Interviewer: The target is a bacterial DUF3791 domain-containing protein: MDEKSQIIYMQTRLTRLAAERWKMSLPQVATLFEEKGVYHYIAKMWDLFHVEGDLAVLDDVKQYLDAKGATCG

The starting nanobody, numbered sequentially along its chain, is: EVQLVESGGGLVQAGGSLRLSCAASGFTIEDYTMGWYRQAPGKQRVVVASIFDNDIPAYANSVKGRFTISRDNAKNTVYLQMNSLKPEDTAVYYCARSDSYLDPPYKSWGQGTQVTVSS

Co-folded model of the target and the binder:
């Protein structure tokens, strides 16, 4: 599986995991991640993220969202 | 030509602190995701901290709360502040542009800087 496909797979898994853990619908998470650049962030940070577990990556995404003003929700 | 020169390593007691520097040339660090990596004896080189965009960092779990990555774009330099050091942090430390399919595949390594933490 090439790197681009692996990144897309993680982006998908993180969307579902965030919806479950943050009590949001899948469309809500997808909109948030798109608007705040989370999918791009995951791709740019791949060197770190591909060796972490999905929960650790989600924690980093939460910190990224906090830095981008995700409290705007 | 891309060059990365790491410095600031040394011998330190457990619980101590060190500040590493990485002077970059041949490219502008602000345009890239930058990372600090370490390689312990007999182990593979692994990432411990990355900094993306305008100073949004992320860390490996083993160093969260103890290490802080930062950069000075005017000096084209990346830093790693290492606090509460443990013997397990002993390694050669390298900085690099993080590997990502969005960035050109550009693996340029410097000589690294040795960090040794005694108990």
């Amino acid at each position: 599986m090439d790197e681009k496909s692996q990144i897309i797979y993680m982006q998908t898994r993180l969307t579902r995991l965030a919806a479950e853990r943050w009590k949001m619908s899948l469309p809500q998470v997808a909109t948030l991640f798109e608007e705040k650049g989370v999918y791009h962030y995951i791709a740019k940070m791949w060197d770190l993220f591909h060796v972490e577990g999905d929960l650790a990556v989600l924690d980093d995404v939460k910190q990224y969202l906090d830095a981008k003003g995700a409290t705007c929700g | 030509e891309v060059q990365l020169v790491e410095s600031g390593g040394g011998l330190v007691q457990a619980g101590g602190s060190l500040r590493l520097s990485c002077a970059a040339s041949g490219f502008t660090i602000e345009d890239y995701t930058m990372g600090w990596y370490r390689q312990a004896p007999g182990k593979q080189r692994v990432v411990v901290a990355s900094i993306f965009d305008n100073d949004i960092p992320a860390y490996a779990n083993s160093v969260k709360g103890r290490f802080t990555i930062s950069r000075d774009n005017a000096k084209n330099t990346v830093y790693l502040q290492m606090n509460s050091l443990k013997p397990e942090d002993t390694a050669v430390y390298y900085c690099a542009r993080s590997d990502s399919y969005l960035d050109p595949p550009y693996k340029s390594w410097g000589q690294g800087t040795q960090v040794t933490v005694s108990s």

Designer: All structures and binding effects here are computed rather than measured, and may be mistaken.

Interviewer: What does S100V do? The binder's Ser100, in CDR3, hydrogen-bonds to the backbone of target Ala43.

Designer: The candidate ranks worse, and the model cannot place it reliably. Valine has no hydroxyl, so losing that hydrogen bond may be the cost in this setting.

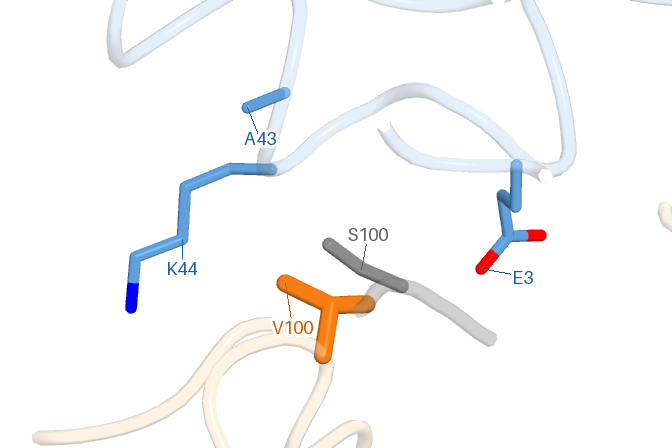
S100V near target Glu3, Ala43 and Lys44, with the old side chain gray, the new one orange and target residues blue. The close-ups each come from a single predicted structure, whose polar contacts are dashed; only those that persist from model to model count as bonds in the text.

Interviewer: And F52V+S100V? Besides Ser100, this replaces the binder's CDR2 Phe52, which lies against target His40, Tyr41, Lys44, Met45 and Tyr64.

Designer: The predicted effect is negative. Val52 no longer reaches His40 or Tyr64, although binder Val100 and Asp53 both pick up target Lys44. Losing the broad aromatic surface may hurt, but either mutation could be responsible.

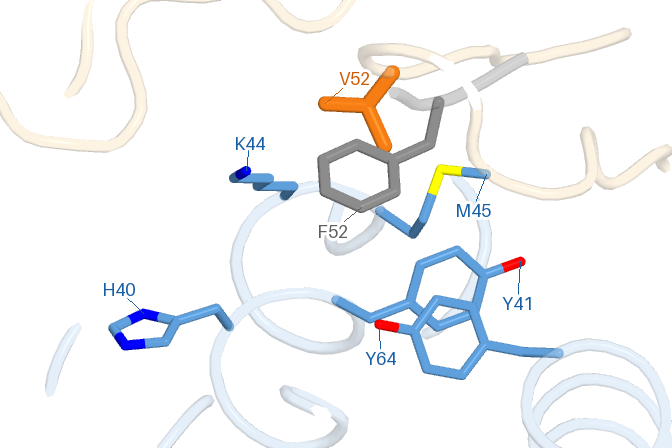
F52V with target His40, Tyr41, Lys44, Met45 and Tyr64.

Interviewer: What about S98N, where the binder's CDR3 serine just grazes target Asp47?

Designer: It ranks worse. Asn98 rests against Asp47, but binder Ser100 loses its hydrogen bond to target Ala43. The larger side chain may nudge the loop aside.

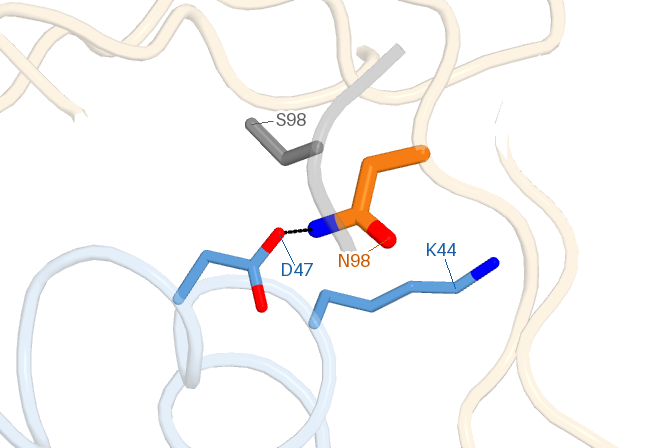
S98N beside target Lys44 and Asp47.

Interviewer: In CDR2, Ser50 touches target Met45, and Ala58 touches target Asp60. How does S50Y+A58V fare?

Designer: It is much less likely to bind, by the model, and no dependable pose emerges. Both mutations add bulk, so crowding is plausible, though their effects cannot be separated.

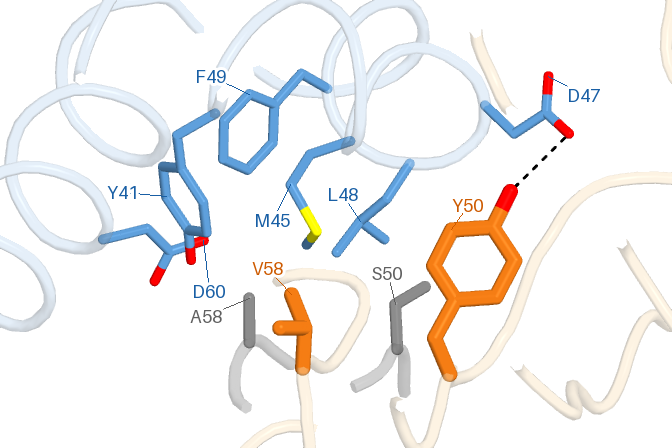
S50Y+A58V with target residues including Met45, Leu48 and Asp60.

Interviewer: And I56A? The binder's Ile56, also in CDR2, sits against target Tyr64, Ala67 and Lys68.

Designer: This is predicted to stabilize the complex greatly, and the candidate becomes the parent sequence. Ala56 touches target Tyr41 and Tyr64, and its backbone hydrogen-bonds to Tyr41. Binder Thr33 gains a hydrogen bond to the target's Lys44 backbone, as does binder Ser98 to target Asp47, while binder Phe52 leaves target Tyr41, Met45 and Tyr64. Trimming the side chain to a methyl probably lets the nanobody settle differently, bringing polar partners within reach.

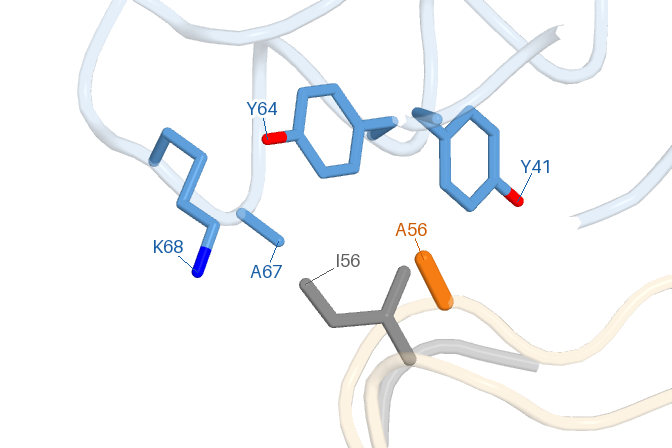
I56A with target Tyr41, Tyr64, Ala67 and Lys68.

Interviewer: The binder's CDR2 Asp53 forms a salt bridge with target Lys68. What happens with D53E?

Designer: It ranks far worse than the parent sequence. Glu53 finds no lasting contact, and binder Ala56 loses its packing against target Tyr41. The charge is unchanged, so the extra length probably spoils the geometry.

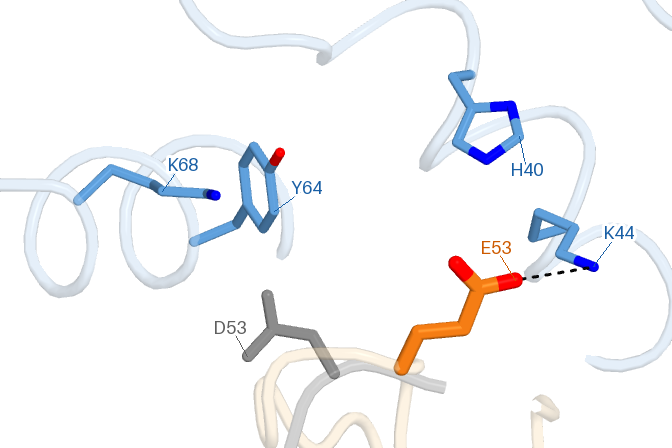
D53E with target His40, Lys44, Tyr64 and Lys68.

Interviewer: What about S100V+L102N in CDR3? In the parent sequence, Ser100 now has no stable partner, and Leu102 touches target Lys4.

Designer: The predicted effect is positive, so both mutations join I56A in the parent sequence. Val100 nestles against target Ile7 and Trp46, while Asn102 makes no persistent contact. Binder Asp99 gains a salt bridge to target Lys44, and binder Tyr101 leaves Ile7. Valine plausibly suits that hydrophobic patch. It ranks worse alone in the starting design, however, so any benefit may depend on I56A or L102N.

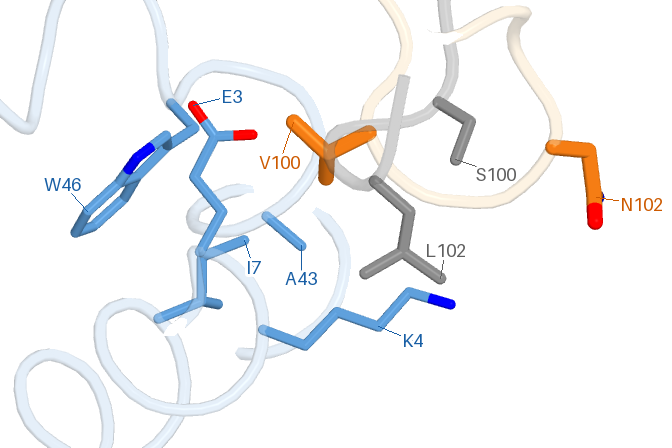
S100V+L102N with target residues including Lys4, Ile7 and Trp46.

Interviewer: And F52I, with the binder's ring now lying against target His40 and Lys44?

Designer: That is predicted to destabilize the complex strongly. Ile52 touches target Tyr41 and Lys44, and binder Tyr101 reaches His40 and Lys44. But the binder loses Ala56's hydrogen bond, Asp99's salt bridge and Ser50's contact with target Leu48. A branched side chain may not support the same seating as a flat ring, which also fits the earlier valine there.

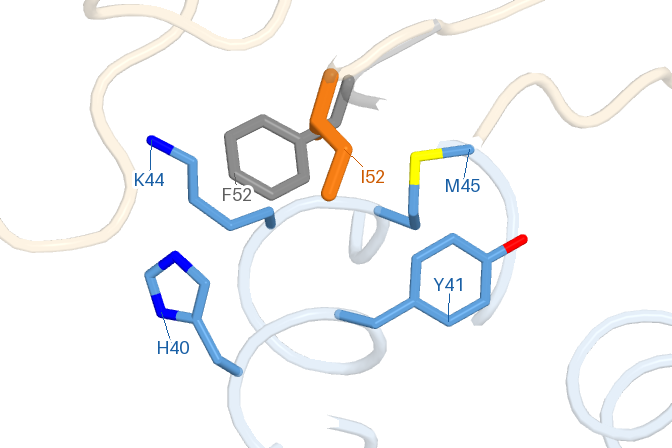
F52I among target His40, Tyr41, Lys44 and Met45.

Interviewer: The binder's CDR3 Lys107 pairs with the charge of target Asp47. What does K107R do?

Designer: The candidate ranks far worse. Arg107 forms salt bridges with target Glu3 and Asp47, yet binder Asp99 loses its bridge to target Lys44, and binder Ser50 leaves target Leu48. Accommodating the larger charged group may pull the rest of the interface out of position.

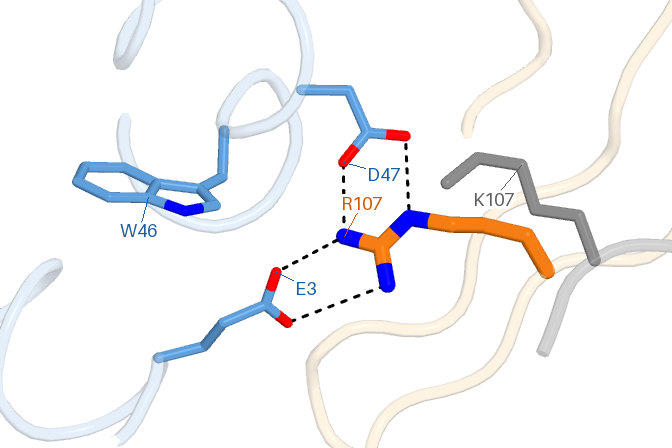
K107R near target Glu3, Trp46 and Asp47.

Interviewer: How about N54I+P105I? Neither Asn54 in CDR2 nor Pro105 in CDR3 holds a steady contact with the target.

Designer: It is less likely to bind, by the model. Ile54 stays unengaged, Ile105 meets target Glu3, and binder Val100 adds target Ala43, but binder Asp99's salt bridge disappears. Removing proline may loosen the loop.

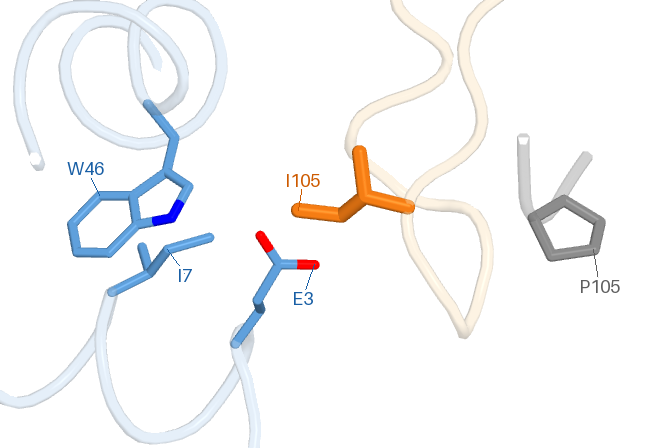
P105I near target Glu3, Ile7 and Trp46, with the old binder laid onto the new pose.

Interviewer: And F52I+A56L? Binder Phe52 touches target His40 and Lys44, while binder Ala56 sits against target Tyr41 and Tyr64.

Designer: The predicted effect is strongly negative, with no trustworthy placement on the target. F52I is already costly alone, so this says little about the leucine.

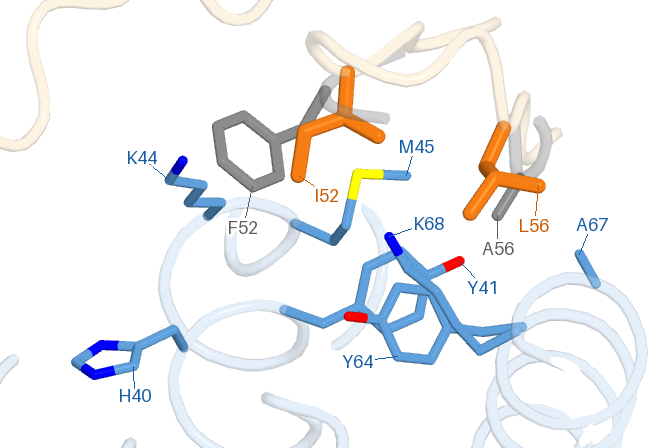
F52I+A56L with target residues including His40, Tyr41, Lys44 and Tyr64.

Interviewer: What of A56L+D103N? It changes that same alanine along with CDR3 Asp103, which has no regular target partner in the parent sequence.

Designer: It ranks far worse, and its pose is uncertain. Leucine may bring back the bulk that I56A removes, but the lost charge could matter too.

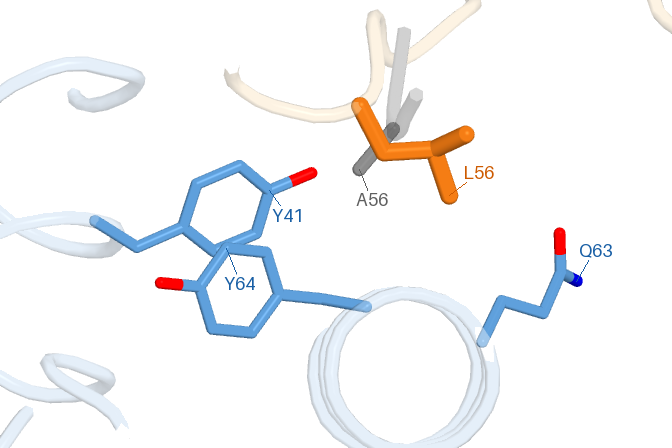
A56L beside target Tyr41, Gln63 and Tyr64.

Interviewer: And D55G+A56L? The binder's Asp55 only brushes target Ala67, next to where Ala56 meets the target's tyrosines.

Designer: This pair is predicted to destabilize the complex greatly. Leu56 still touches Tyr41 and Tyr64 but lacks the backbone hydrogen bond. Binder Phe52 shifts from target His40 back to Tyr41, Met45 and Tyr64, and binder Asp53 loses its bridge to target Lys68. That partly resembles the starting arrangement, suggesting that bulk at 56 interferes, although glycine's flexibility may contribute.

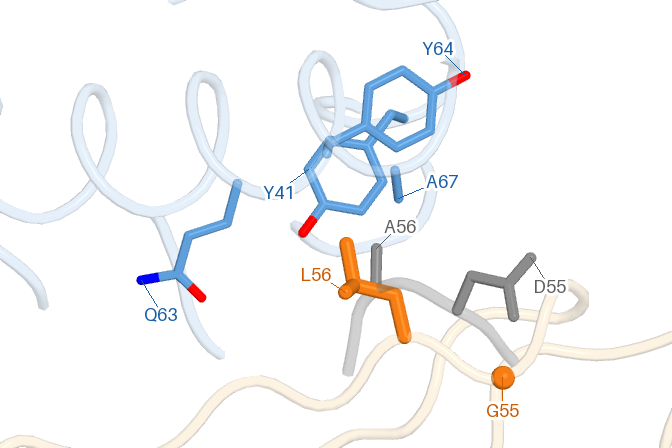
D55G+A56L with target Tyr41, Gln63, Tyr64 and Ala67.

Interviewer: How does D103N+K107R fare, changing the binder's unengaged Asp103 and the lysine that bridges to target Asp47?

Designer: By the model, it is far less likely to bind. There is no reliable pose to interpret, and K107R alone carries a large penalty, so the asparagine's share is unclear.

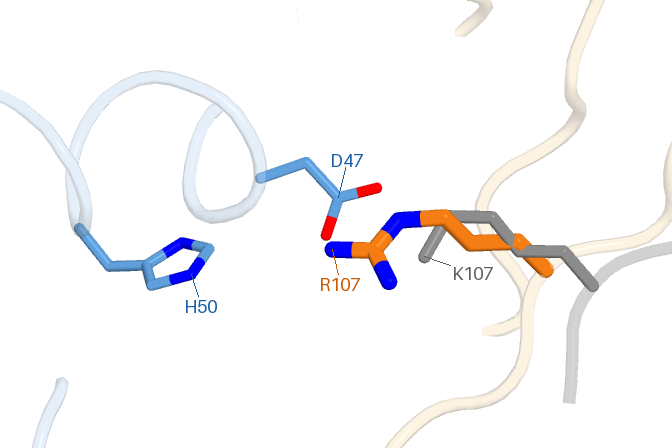
K107R near target Asp47 and His50, with the variant laid onto the earlier design's pose.

Interviewer: What about P105I alone, at the CDR3 proline without a stable target contact?

Designer: It ranks far worse. Ile105 finds no steady partner, and binder Asp99 again loses its bridge to target Lys44. Both candidates lacking this proline share that loss, so its rigid ring may help shape the loop. The contacts do not establish why the version with N54I suffers less.

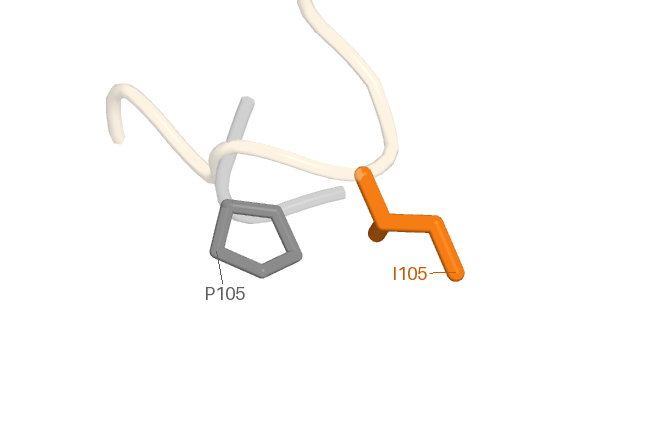
P105I with the old binder laid onto the new pose and no target residue close enough to draw.

Interviewer: And D53E+A58G? Binder Asp53 touches target Tyr64 and bridges to Lys68, while binder Ala58 skims target Tyr41, Met45, Leu48, Phe49 and Asp60.

Designer: The predicted effect is large and negative. Glu53 disengages, and Gly58 keeps only faint contacts. The binder also loses Asp99's salt bridge, Ser50's packing against Leu48 and Ala56's against Tyr41. The longer acid could explain much of this, given how D53E fares alone.

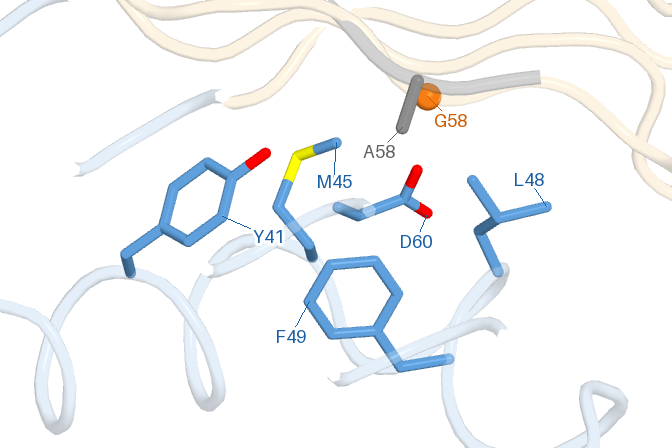
A58G with target Tyr41, Met45, Leu48, Phe49 and Asp60.

Interviewer: What does D103N do by itself, given that this binder aspartate has no lasting target contact?

Designer: It is predicted to destabilize the complex severely, leaving no convincing pose. Direct contacts do not explain this. Asparagine is similar in size but neutral, so the charge may matter to loop shape or longer-range attraction.

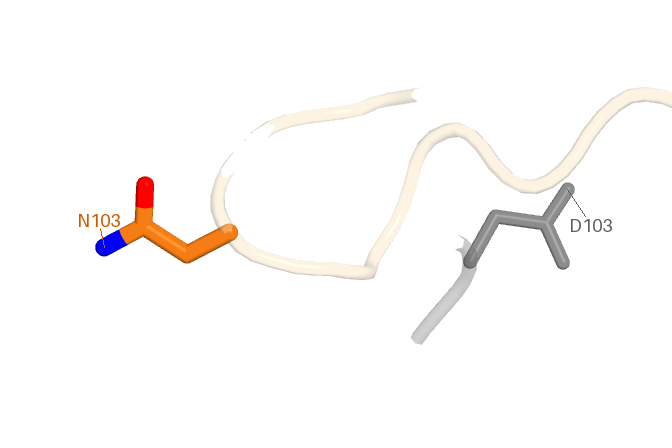
D103N with the variant laid onto the earlier design's pose and no target residue close enough to draw.

Interviewer: The binder's CDR3 Tyr101 leans on target Ala43. What about Y101R?

Designer: That candidate ranks far worse and cannot be positioned with confidence. A flexible, positively charged chain is probably a poor substitute for the ring, especially near target Lys44.

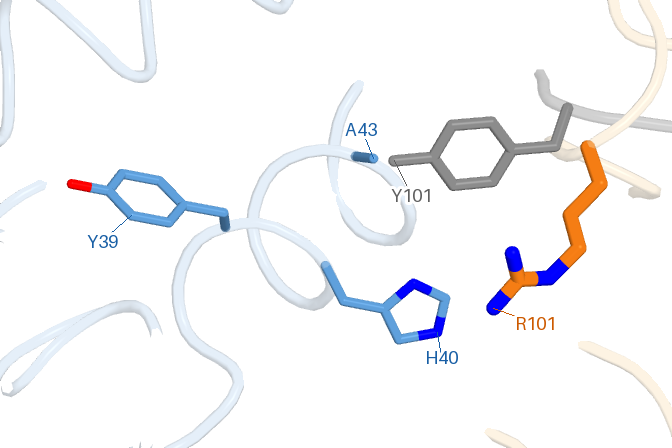
Y101R near target Tyr39, His40 and Ala43.

Interviewer: And A58G alone, at the CDR2 alanine that lightly touches the target around Met45 and Phe49?

Designer: It ranks worse. Gly58 only grazes target Met45 and Leu48. Binder Tyr101 gains target His40 and Lys44, and binder Pro105 gains target Glu3, but the binder's Ser50 leaves Leu48 and its Asp99 salt bridge breaks. Alanine's methyl may fill a small space or steady the backbone.

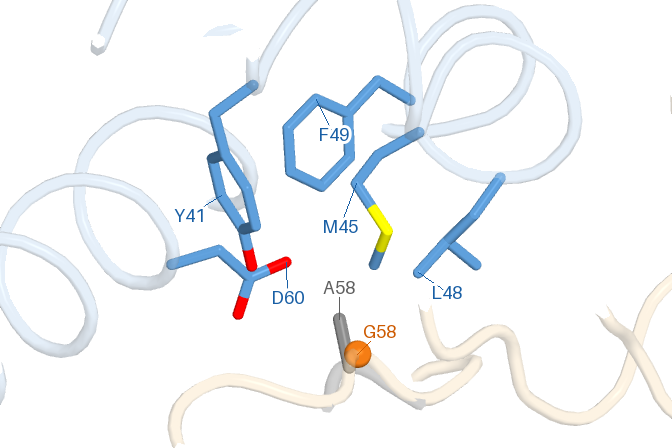
A58G among target Tyr41, Met45, Leu48, Phe49 and Asp60.

Interviewer: Which candidate ranks best overall?

Designer: I56A+S100V+L102N, which ranks far better than the start and has a confidently predicted interface: EVQLVESGGGLVQAGGSLRLSCAASGFTIEDYTMGWYRQAPGKQRVVVASIFDNDAPAYANSVKGRFTISRDNAKNTVYLQMNSLKPEDTAVYYCARSDVYNDPPYKSWGQGTQVTVSS

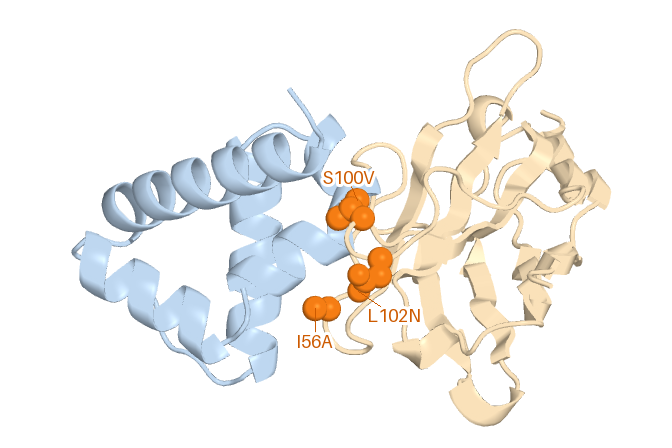
The whole final complex, with the target pale blue, the binder pale orange and the side chains of I56A+S100V+L102N as orange spheres.

Interviewer: What does this target want from a binder?

Designer: In CDR2, the predictions favor a small residue at 56, whose backbone can reach target Tyr41. They also favor an aromatic ring at 52 against target His40 and Lys44, a short acid at 53 for target Lys68, and compact side chains at 50 and 58 near target Met45 and Leu48.

In CDR3, they favor Val100 on target Ile7 and Trp46, in the company of binder Ala56 and Asn102, and Tyr101 against target Ala43. The target's Lys44 is held by binder Asp99 and Thr33, and its Asp47 by binder Tyr37, Ser98 and Lys107. The binder's Asp103 and Pro105 appear worth keeping despite having no steady contact.

The predictions argue against bulk at binder position 56, glycine at 58, and removing the rings at 52 or 101. They also disfavor the charge-preserving swaps D53E and K107R. New contacts seem a poor trade whenever the salt bridge from binder Asp99 to target Lys44 is lost.